Engineer: Which surface of the target does this antibody Fv cover? The target is a polymerase nucleotidyl transferase domain-containing protein from Bacteroidota.

Target sequence: MIEKSIILGLILKIANSINPDKIFLIGSYASGNANNDSDIDLLVIKETKEPKYKRSIEIQRLLIGTKLPVDVVVYTNEEFEKEKNKNYSFVNVAIQDAQLMYERK

Starting binder: VH: QVQLVQSGAEVKKPGSSVKVSCKASGYTFTSRLMHWVRQAPGQGLEWIGYIRFGDGNTEYNQKFKDKATITADESTNTAYMELSSLRSEDTAVYYCARRYESPLYWGQGTLVTVSS VL: DIQMTQSPSTLSASVGDRVTITCSASSSVINVHWYQQKPGKAPKLLIYTTSHLASGVPARFSGSGSGTEFTLTISSLQPDDFATYYCHQDFLNRFTFGQGTKVEVK

Backbone model:
């Protein structure tokens, strides 16, 4: 399992470099079900005009030297609010156990 | 709105056990984790552990690992905490708590009194 | 586990005073939450995610901090604010609380 301090450092690195609106920890680390094979799953809320398939590239490049197993998905605030209320959507399911790790002031 | 309703106060003798319940109702975005927290008279808050609805996965504060057993019934959306081998120092108010999005919501508390 | 230490443990103050309570973590945490508790009641959330005011909480309450040092401030103490205050860290769903700060009438 990946240590808490490493996860904290990862969140702060993304926040400082990308300046998102929010970062949620999701998946097994957020729900308390992580094991040695678990990835760190992050849901990032950031305003962008990029298509979804490109949004995570900037973040992945930021993290390349860390060698950490991180999965990142990026939604705009409008997309997040819309999807949050759709039963069984990715966002709806992910947010149920999510932990808000960062929110821009 | 998330609502957590706990079972009523209990008076127990040393050496016995007690099972406190916490029924959750409310929004679809309620975290699957139910936490238990205690507060002894005049003391601060202590985290006991949690259970995850759905798969029953538990996590405990080491201090309470041999004292508390947390279980859940998903069909009734109810969590339970059993305290075993009660002693006078187990006298406390026991709270359940569950996250809705960011804020933590608390049950009303259950007073467990252990006295001869 | 991460230890949370509040300062002061007890604070005597008068209505209108600016009150500051600090919370120190034994290692870095991302966020701290603040609760108010009155006798016989469950804790009431005041501040979540370090600086965000909970719904229905008066604007005289504010929170700040990062790393290991976090602060709750009451800009002008009101009679309703005499209570005990707790900081709370919840990183990866393992909770620890500060020992509490009792704010009492001077």
């Amino acid at each position: 399992m990946i240590e808490k301090s490493i996860i904290l450092g990862l969140i702060l690195k993304i926040a400082n470099s990308i300046n998102p609106d929010k970062i949620f920890l999701i998946g097994s680390y957020a729900s308390g079900n992580a094991n040695n094979d678990s990835d760190i799953d992050l849901l990032v809320i950031k305003e962008t005009k990029e298509p979804k398939y490109k949004r995570s590239i900037e973040i992945q490049r930021l993290l390349i030297g860390t060698k950490l197993p991180v999965d990142v998905v990026v939604y705009t605030n409008e997309e997040f609010e819309k999807e949050k209320n759709k039963n069984y959507s990715f966002v709806n399911v992910a947010i149920q156990d999510a932990q808000l790790m960062y929110e821009r002031k | 709105q998330v609502q957590l309703v706990q079972s009523g106060a209990e008076v127990k003798k040393p050496g016995s056990s007690v099972k406190v319940s916490c029924k959750a109702s409310g929004y679809t975005f309620t975290s699957r984790l139910m936490h238990w927290v205690r507060q002894a008279p005049g003391q601060g808050l202590e985290w006991i552990g949690y259970i995850r609805f759905g798969d029953g996965n538990t996590e405990y504060n080491q201090k309470f690992k041999d004292k508390a057993t947390i279980t859940a019934d998903e069909s009734t959306n109810t969590a339970y905490m059993e305290l075993s081998s009660l002693r006078s120092e187990d006298t406390a108010v026991y709270y359940c708590a569950r996250r809705y999005e960011s804020p933590l919501y608390w049950g009303q508390g259950t007073l467990v009194t252990v006295s001869s | 586990d991460i230890q949370m230490t509040q300062s002061p443990s007890t604070l005597s103050a008068s209505v209108g005073d600016r009150v500051t309570i600090t919370c120190s973590a034994s290692s870095s945490v991302i966020n701290v939450h603040w609760y108010q508790q009155k006798p016989g009641k469950a804790p009431k959330l005041l501040i979540y995610t370090t600086s965000h005011l909970a719904s229905g909480v008066p604007a005289r309450f504010s929170g700040s901090g990062s790393g290991t040092e976090f602060t709750l401030t009451i800009s002008s103490l009101q009679p309703d604010d005499f209570a005990t205050y707790y900081c709370h860290q919840d990183f990866l769903n393992r909770f620890t609380f500060g020992q509490g700060t009792k704010v009492e009438v001077k």

Analyst: It covers a hydrophobic face of the N-terminal helix, a strand near the C-terminus, and neighbouring polar helix and loop residues. Every structure and binding effect I describe is computed, not measured. H: and L: mark the binder's heavy and light chains, each numbered sequentially; unprefixed residues are the target's.

Engineer: Are H:L33A, H:Y50T and L:V29F expected to reinforce the interaction?

Analyst: No, they are predicted to undermine it severely. Originally, H:Leu33 and H:Tyr50 graze the target around Ser31, and L:Val29 grazes Leu8. The variant has no reliable pose to explain the loss. The starting design remains the template, our best so far.

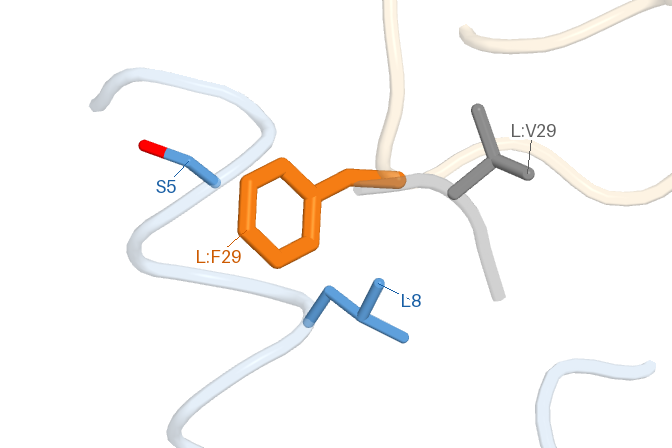
L:V29F near target Ser5 and Leu8, with the old side chain gray, the new one orange and target residues blue. The close-ups each come from a single predicted structure, whose polar contacts are dashed; only those that persist from model to model count as bonds in the text.

Engineer: Going by the predictions, is H:E101A with L:H52N worth synthesizing?

Analyst: No, it is predicted to bind far worse. In the template, H:Glu101 forms a salt bridge with Lys84 and L:His52 rests against Glu103. Alanine cannot keep that charge pair, a plausible cost, though the new pose is uncertain.

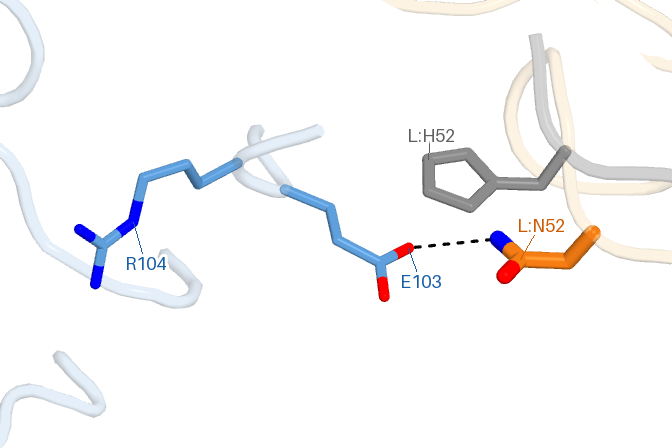
L:H52N beside target Glu103 and Arg104.

Engineer: Would H:T30W, H:R99K and H:E101R strengthen the modelled grip?

Analyst: No, the predicted grip is much weaker. H:Thr30 only brushes Gln96, and H:Arg99 brushes Ala98 and Gln99. No dependable pose emerges, but reversing the charge of H:Glu101 could turn attraction to Lys84 into repulsion.

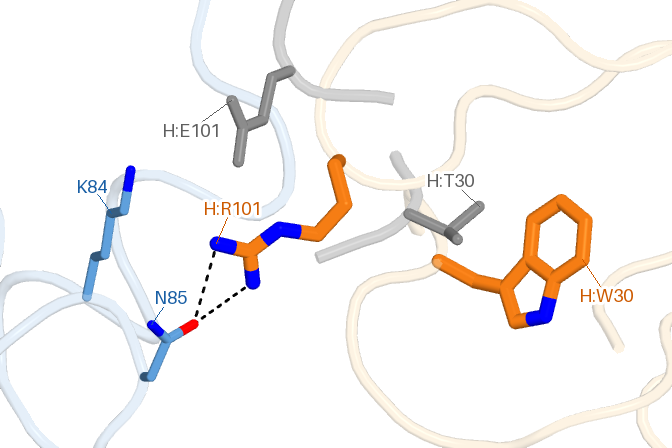
H:E101R and H:T30W, with target Lys84 and Asn85.

Engineer: Is the interaction predicted to be reinforced by H:S31N and H:Y50Q?

Analyst: No, it is expected to be greatly undermined. H:Ser31 lightly touches Gln96 and Asp97, as H:Tyr50 does Ser31 and Gly32. Such marginal contacts don't explain the drop, and the variant cannot be placed with confidence.

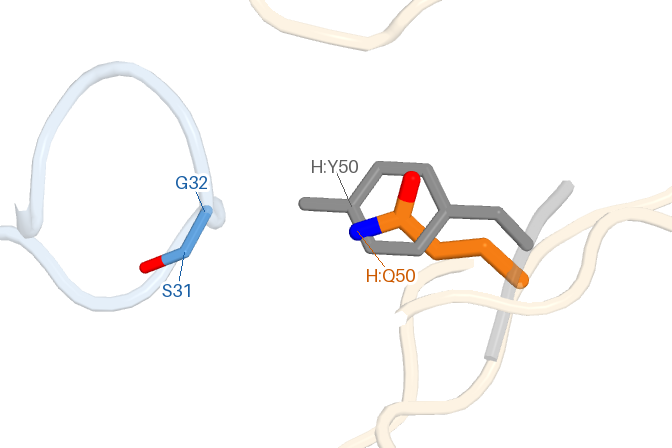
H:Y50Q beside target Ser31 and Gly32.

Engineer: Is a variant with H:F29Y, H:Y50D and L:L92I worth making?

Analyst: No, its computed binding is worse. H:Phe29 lies against Asn92, and H:Tyr50 skims Ser31 and Gly32. L:Leu92 sits against Lys4 and Ile7 while its backbone hydrogen-bonds to Gln99. Without a trustworthy new pose, I can't say which contact suffers.

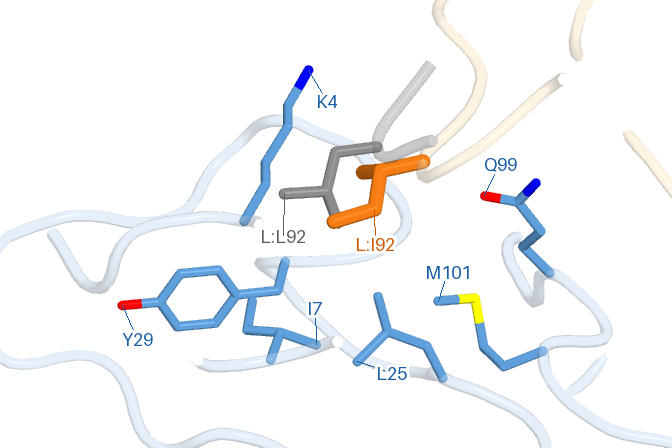
L:L92I among target Lys4, Ile7, Tyr29 and Gln99.

Engineer: Would L:V29I and L:T49I tighten the binder's modelled hold?

Analyst: Yes, they are predicted to strengthen binding. L:Ile29 grazes Leu8 just as valine does. L:Ile49 packs against Leu100, which threonine hardly reaches, so a better hydrophobic match may contribute. Hydrogen bonds also appear between the backbones of H:Arg32 and Gln96, and from L:His52 to the Glu103 backbone. This becomes the template.

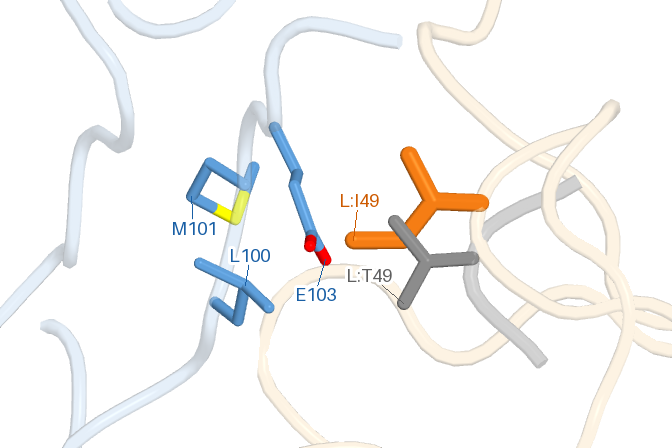
L:T49I beside target Leu100, Met101 and Glu103.

Engineer: Are L:I30L, L:I49T and L:H52N expected to reinforce binding?

Analyst: No, they are predicted to undermine it. L:Leu30 adds Met101 to that position's contacts with Leu8, Ile11 and Leu12, but L:Thr49 gives up the Leu100 packing. L:Asn52 hydrogen-bonds to Glu103 without histidine's packing against Glu103 and Lys105. Elsewhere, H:Arg32 loses its backbone bond and L:Arg94 approaches the similarly charged Lys4. These costs seem to outweigh the gains.

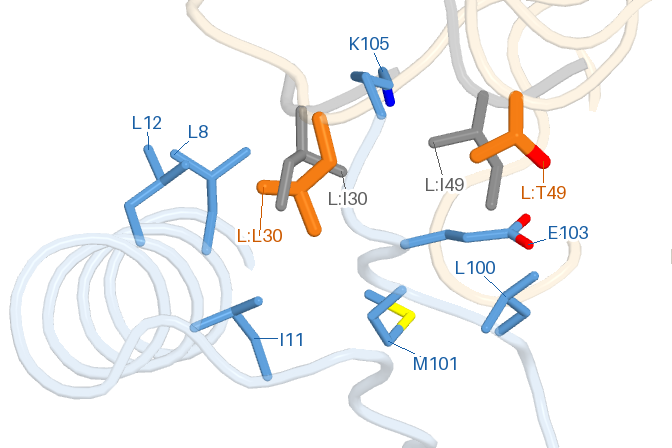
L:I30L and L:I49T, with target Leu8, Ile11, Leu12, Leu100 and Met101.

Engineer: Do H:S31G, H:R32N and L:I30L together merit synthesis?

Analyst: Yes, the predicted binding is tighter. L:Leu30 again reaches Met101, extending the hydrophobic contact, and H:Gly31 brushes Asp97 where serine brushes Gln96. H:Asn32 gives up arginine's close contacts, including the Asp97 salt bridge, but H:Arg52 now pairs with Asp97, perhaps compensating. H:Arg99 also settles against Gln99. No replacement can take sole credit, and all three enter the template.

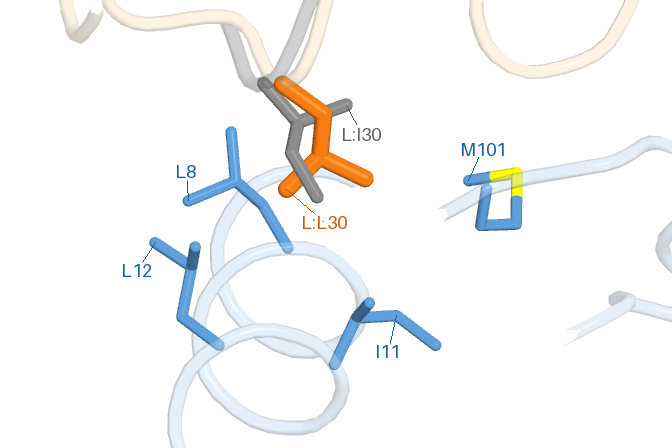
L:I30L among target Leu8, Ile11, Leu12 and Met101.

Engineer: Would L:I29L and L:I49F be expected to strengthen the grip?

Analyst: No, the modelled grip weakens sharply. L:Leu29 still only skims Leu8. L:Phe49 spreads beyond Leu100 onto Met101 and Glu103, but L:Tyr48 loses its hydrogen bond to Glu103 and H:Ser102 its packing against Leu100. The ring may crowd its neighbours.

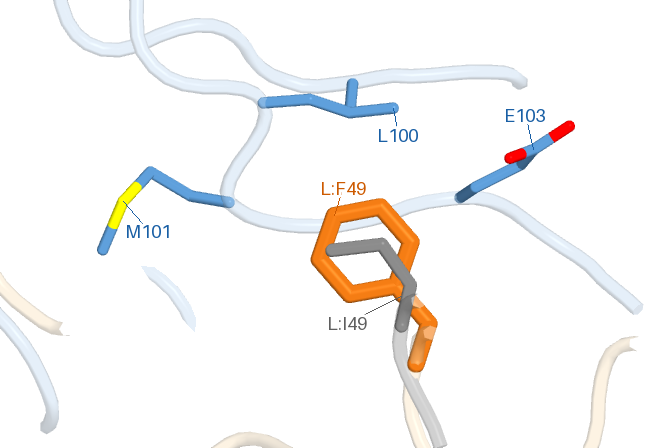
L:I49F beside target Leu100, Met101 and Glu103.

Engineer: Are H:E101P, L:H52Y and L:R94K predicted to reinforce the interaction?

Analyst: No, the computed interaction is badly undermined. Proline cannot keep the Lys84 salt bridge, and tyrosine may disturb the fit of L:His52 against Glu103; L:Arg94 has only a glancing contact with Lys4 to lose. This is inference, since the variant's pose is unresolved.

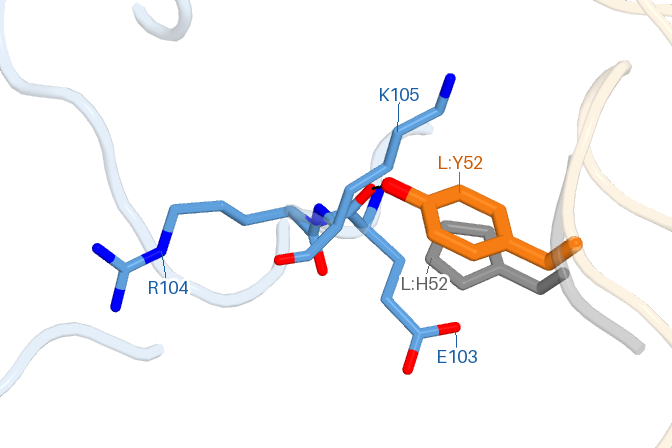
L:H52Y near target Glu103, Arg104 and Lys105.

Engineer: Is the trial combining H:T58A, L:R94Q and L:F95W worth synthesizing?

Analyst: Yes, it is predicted to bind more tightly. Neither H:Thr58 nor L:Phe95 touches the target consistently, and nor do their replacements. L:Gln94 grazes Lys4 as arginine does. Removing a positive charge near lysine may help, but the contacts don't establish the cause. This is the new template.

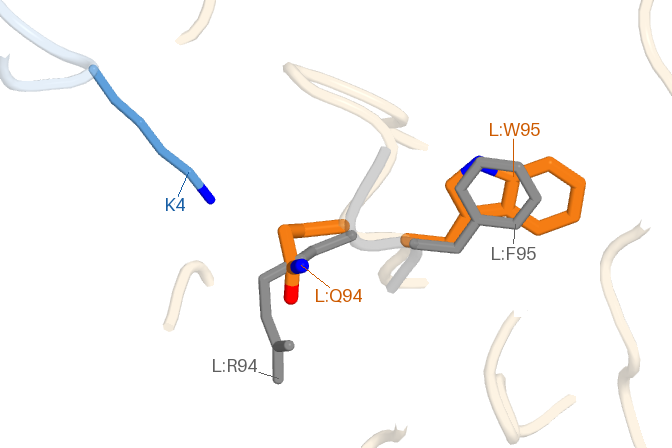
L:R94Q and L:F95W, with target Lys4.

Engineer: Would H:N32R, H:E101D and L:Q94R give a firmer modelled grip?

Analyst: No, a weaker one is predicted. In the current template H:Asn32 hydrogen-bonds to Asp97, whereas arginine concentrates on Gln96. H:Asp101 loses glutamate's contacts with Lys84 and Ile95, apparently too short despite its matching charge. L:Arg94 also puts positive charge back beside Lys4.

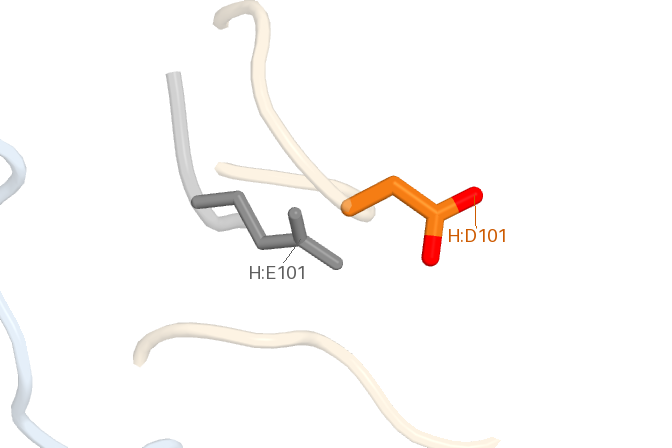
H:E101D, with the old binder laid onto the new pose and no target residue close enough to draw.

Engineer: Are L:I29Y and L:L92I expected to reinforce the interface?

Analyst: No, they are predicted to undermine it greatly. L:Tyr29 turns a light touch on Leu8 into packing against Leu8 and Leu12, but the pose shifts and L:Leu30 loses Leu8 and Ile11. L:Ile92 keeps Lys4 but drops the backbone bond to Gln99. Tyrosine's bulk or isoleucine's branching near the backbone could be responsible.

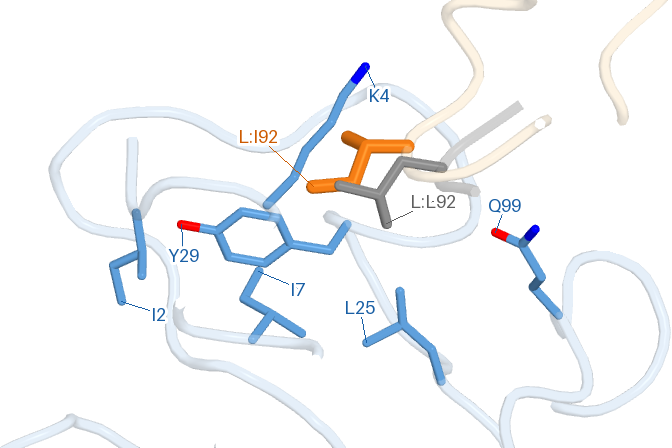
L:L92I among target Ile2, Lys4, Ile7 and Gln99.

Engineer: Are H:N32K, H:E101Y and H:S102G worth making together?

Analyst: No, that variant is expected to bind far worse. H:Lys32 lies against Gln96 and Asp97 without asparagine's hydrogen bonds. H:Tyr101 still meets Lys84 and Ile95 but cannot form the salt bridge, and H:Gly102 skims Leu100 as serine does. Packing alone seems a poor substitute for polar pairing here.

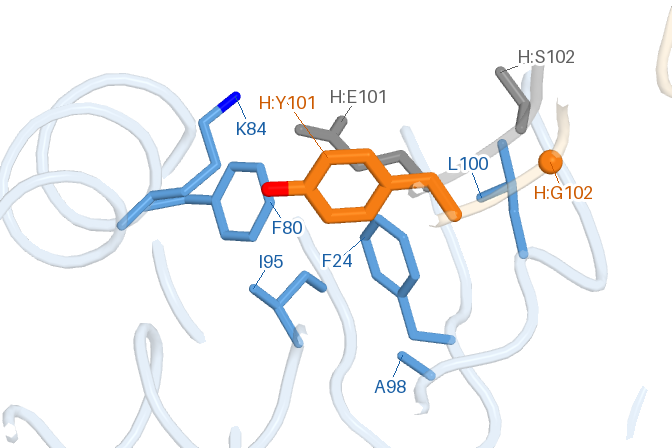
H:E101Y and H:S102G, with target Phe80, Lys84, Ile95 and Leu100.

Engineer: Would L:I29V and L:I49Y strengthen the computed hold?

Analyst: No, it is predicted to weaken greatly. L:Ile29 brushes Leu8 and L:Ile49 fits against Leu100. The variant has no reliable pose, though its result, like the earlier phenylalanine trial, suggests a ring is too bulky to replace L:Ile49.

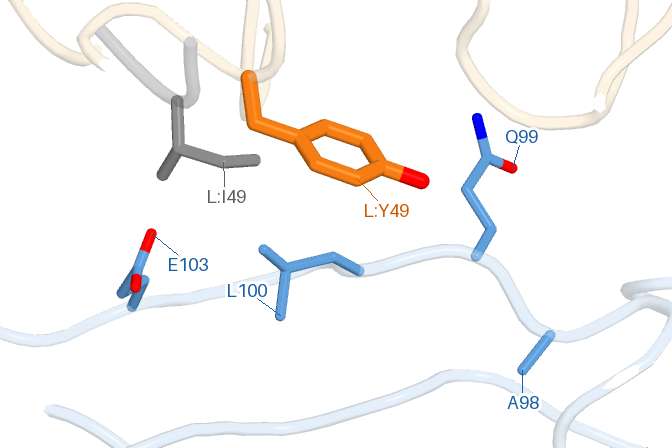
L:I49Y near target Ala98, Gln99, Leu100 and Glu103.

Engineer: Which design comes out best overall?

Analyst: The template carrying H:S31G, H:R32N, H:T58A, L:V29I, L:I30L, L:T49I, L:R94Q and L:F95W. Its predicted binding is far better than the starting design's, and its interface is modelled with confidence.

Final binder: VH: QVQLVQSGAEVKKPGSSVKVSCKASGYTFTGNLMHWVRQAPGQGLEWIGYIRFGDGNAEYNQKFKDKATITADESTNTAYMELSSLRSEDTAVYYCARRYESPLYWGQGTLVTVSS VL: DIQMTQSPSTLSASVGDRVTITCSASSSILNVHWYQQKPGKAPKLLIYITSHLASGVPARFSGSGSGTEFTLTISSLQPDDFATYYCHQDFLNQWTFGQGTKVEVK

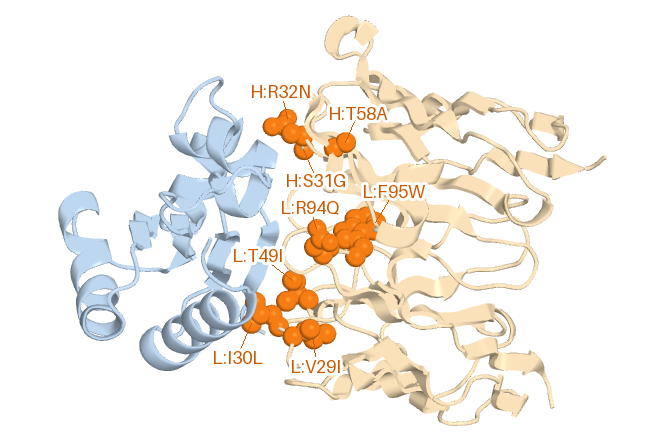
The whole final complex, with the target pale blue, the binder pale orange and side chains that differ from the start as orange spheres.

Engineer: So what does this target want from a binder?

Analyst: The predictions favor medium-sized aliphatic side chains at two light-chain sites: L:Leu30 against Leu8, Ile11, Leu12 and Met101, and L:Ile49 against Leu100. The ring of L:Phe91 covers Lys4, Ile7, Leu8 and Met101. Hydrogen bonds line the target's strand, from L:Asp90 and the L:Leu92 backbone to Gln99, L:Asn31 to Met101, and L:His52 to Glu103.

On the heavy chain they favor matched polar partners: H:Glu101, an acid long enough to reach Lys84, and H:Asn32 and H:Arg52 at Asp97.

Because every trial combines replacements, individual preferences remain inferences. Still, the predictions favor keeping H:Tyr50, L:His52 and L:Leu92, and avoiding aromatic rings in place of L:Ile29 or L:Ile49, positive charge beside Lys4, and any replacement that shortens H:Glu101 or removes its negative charge.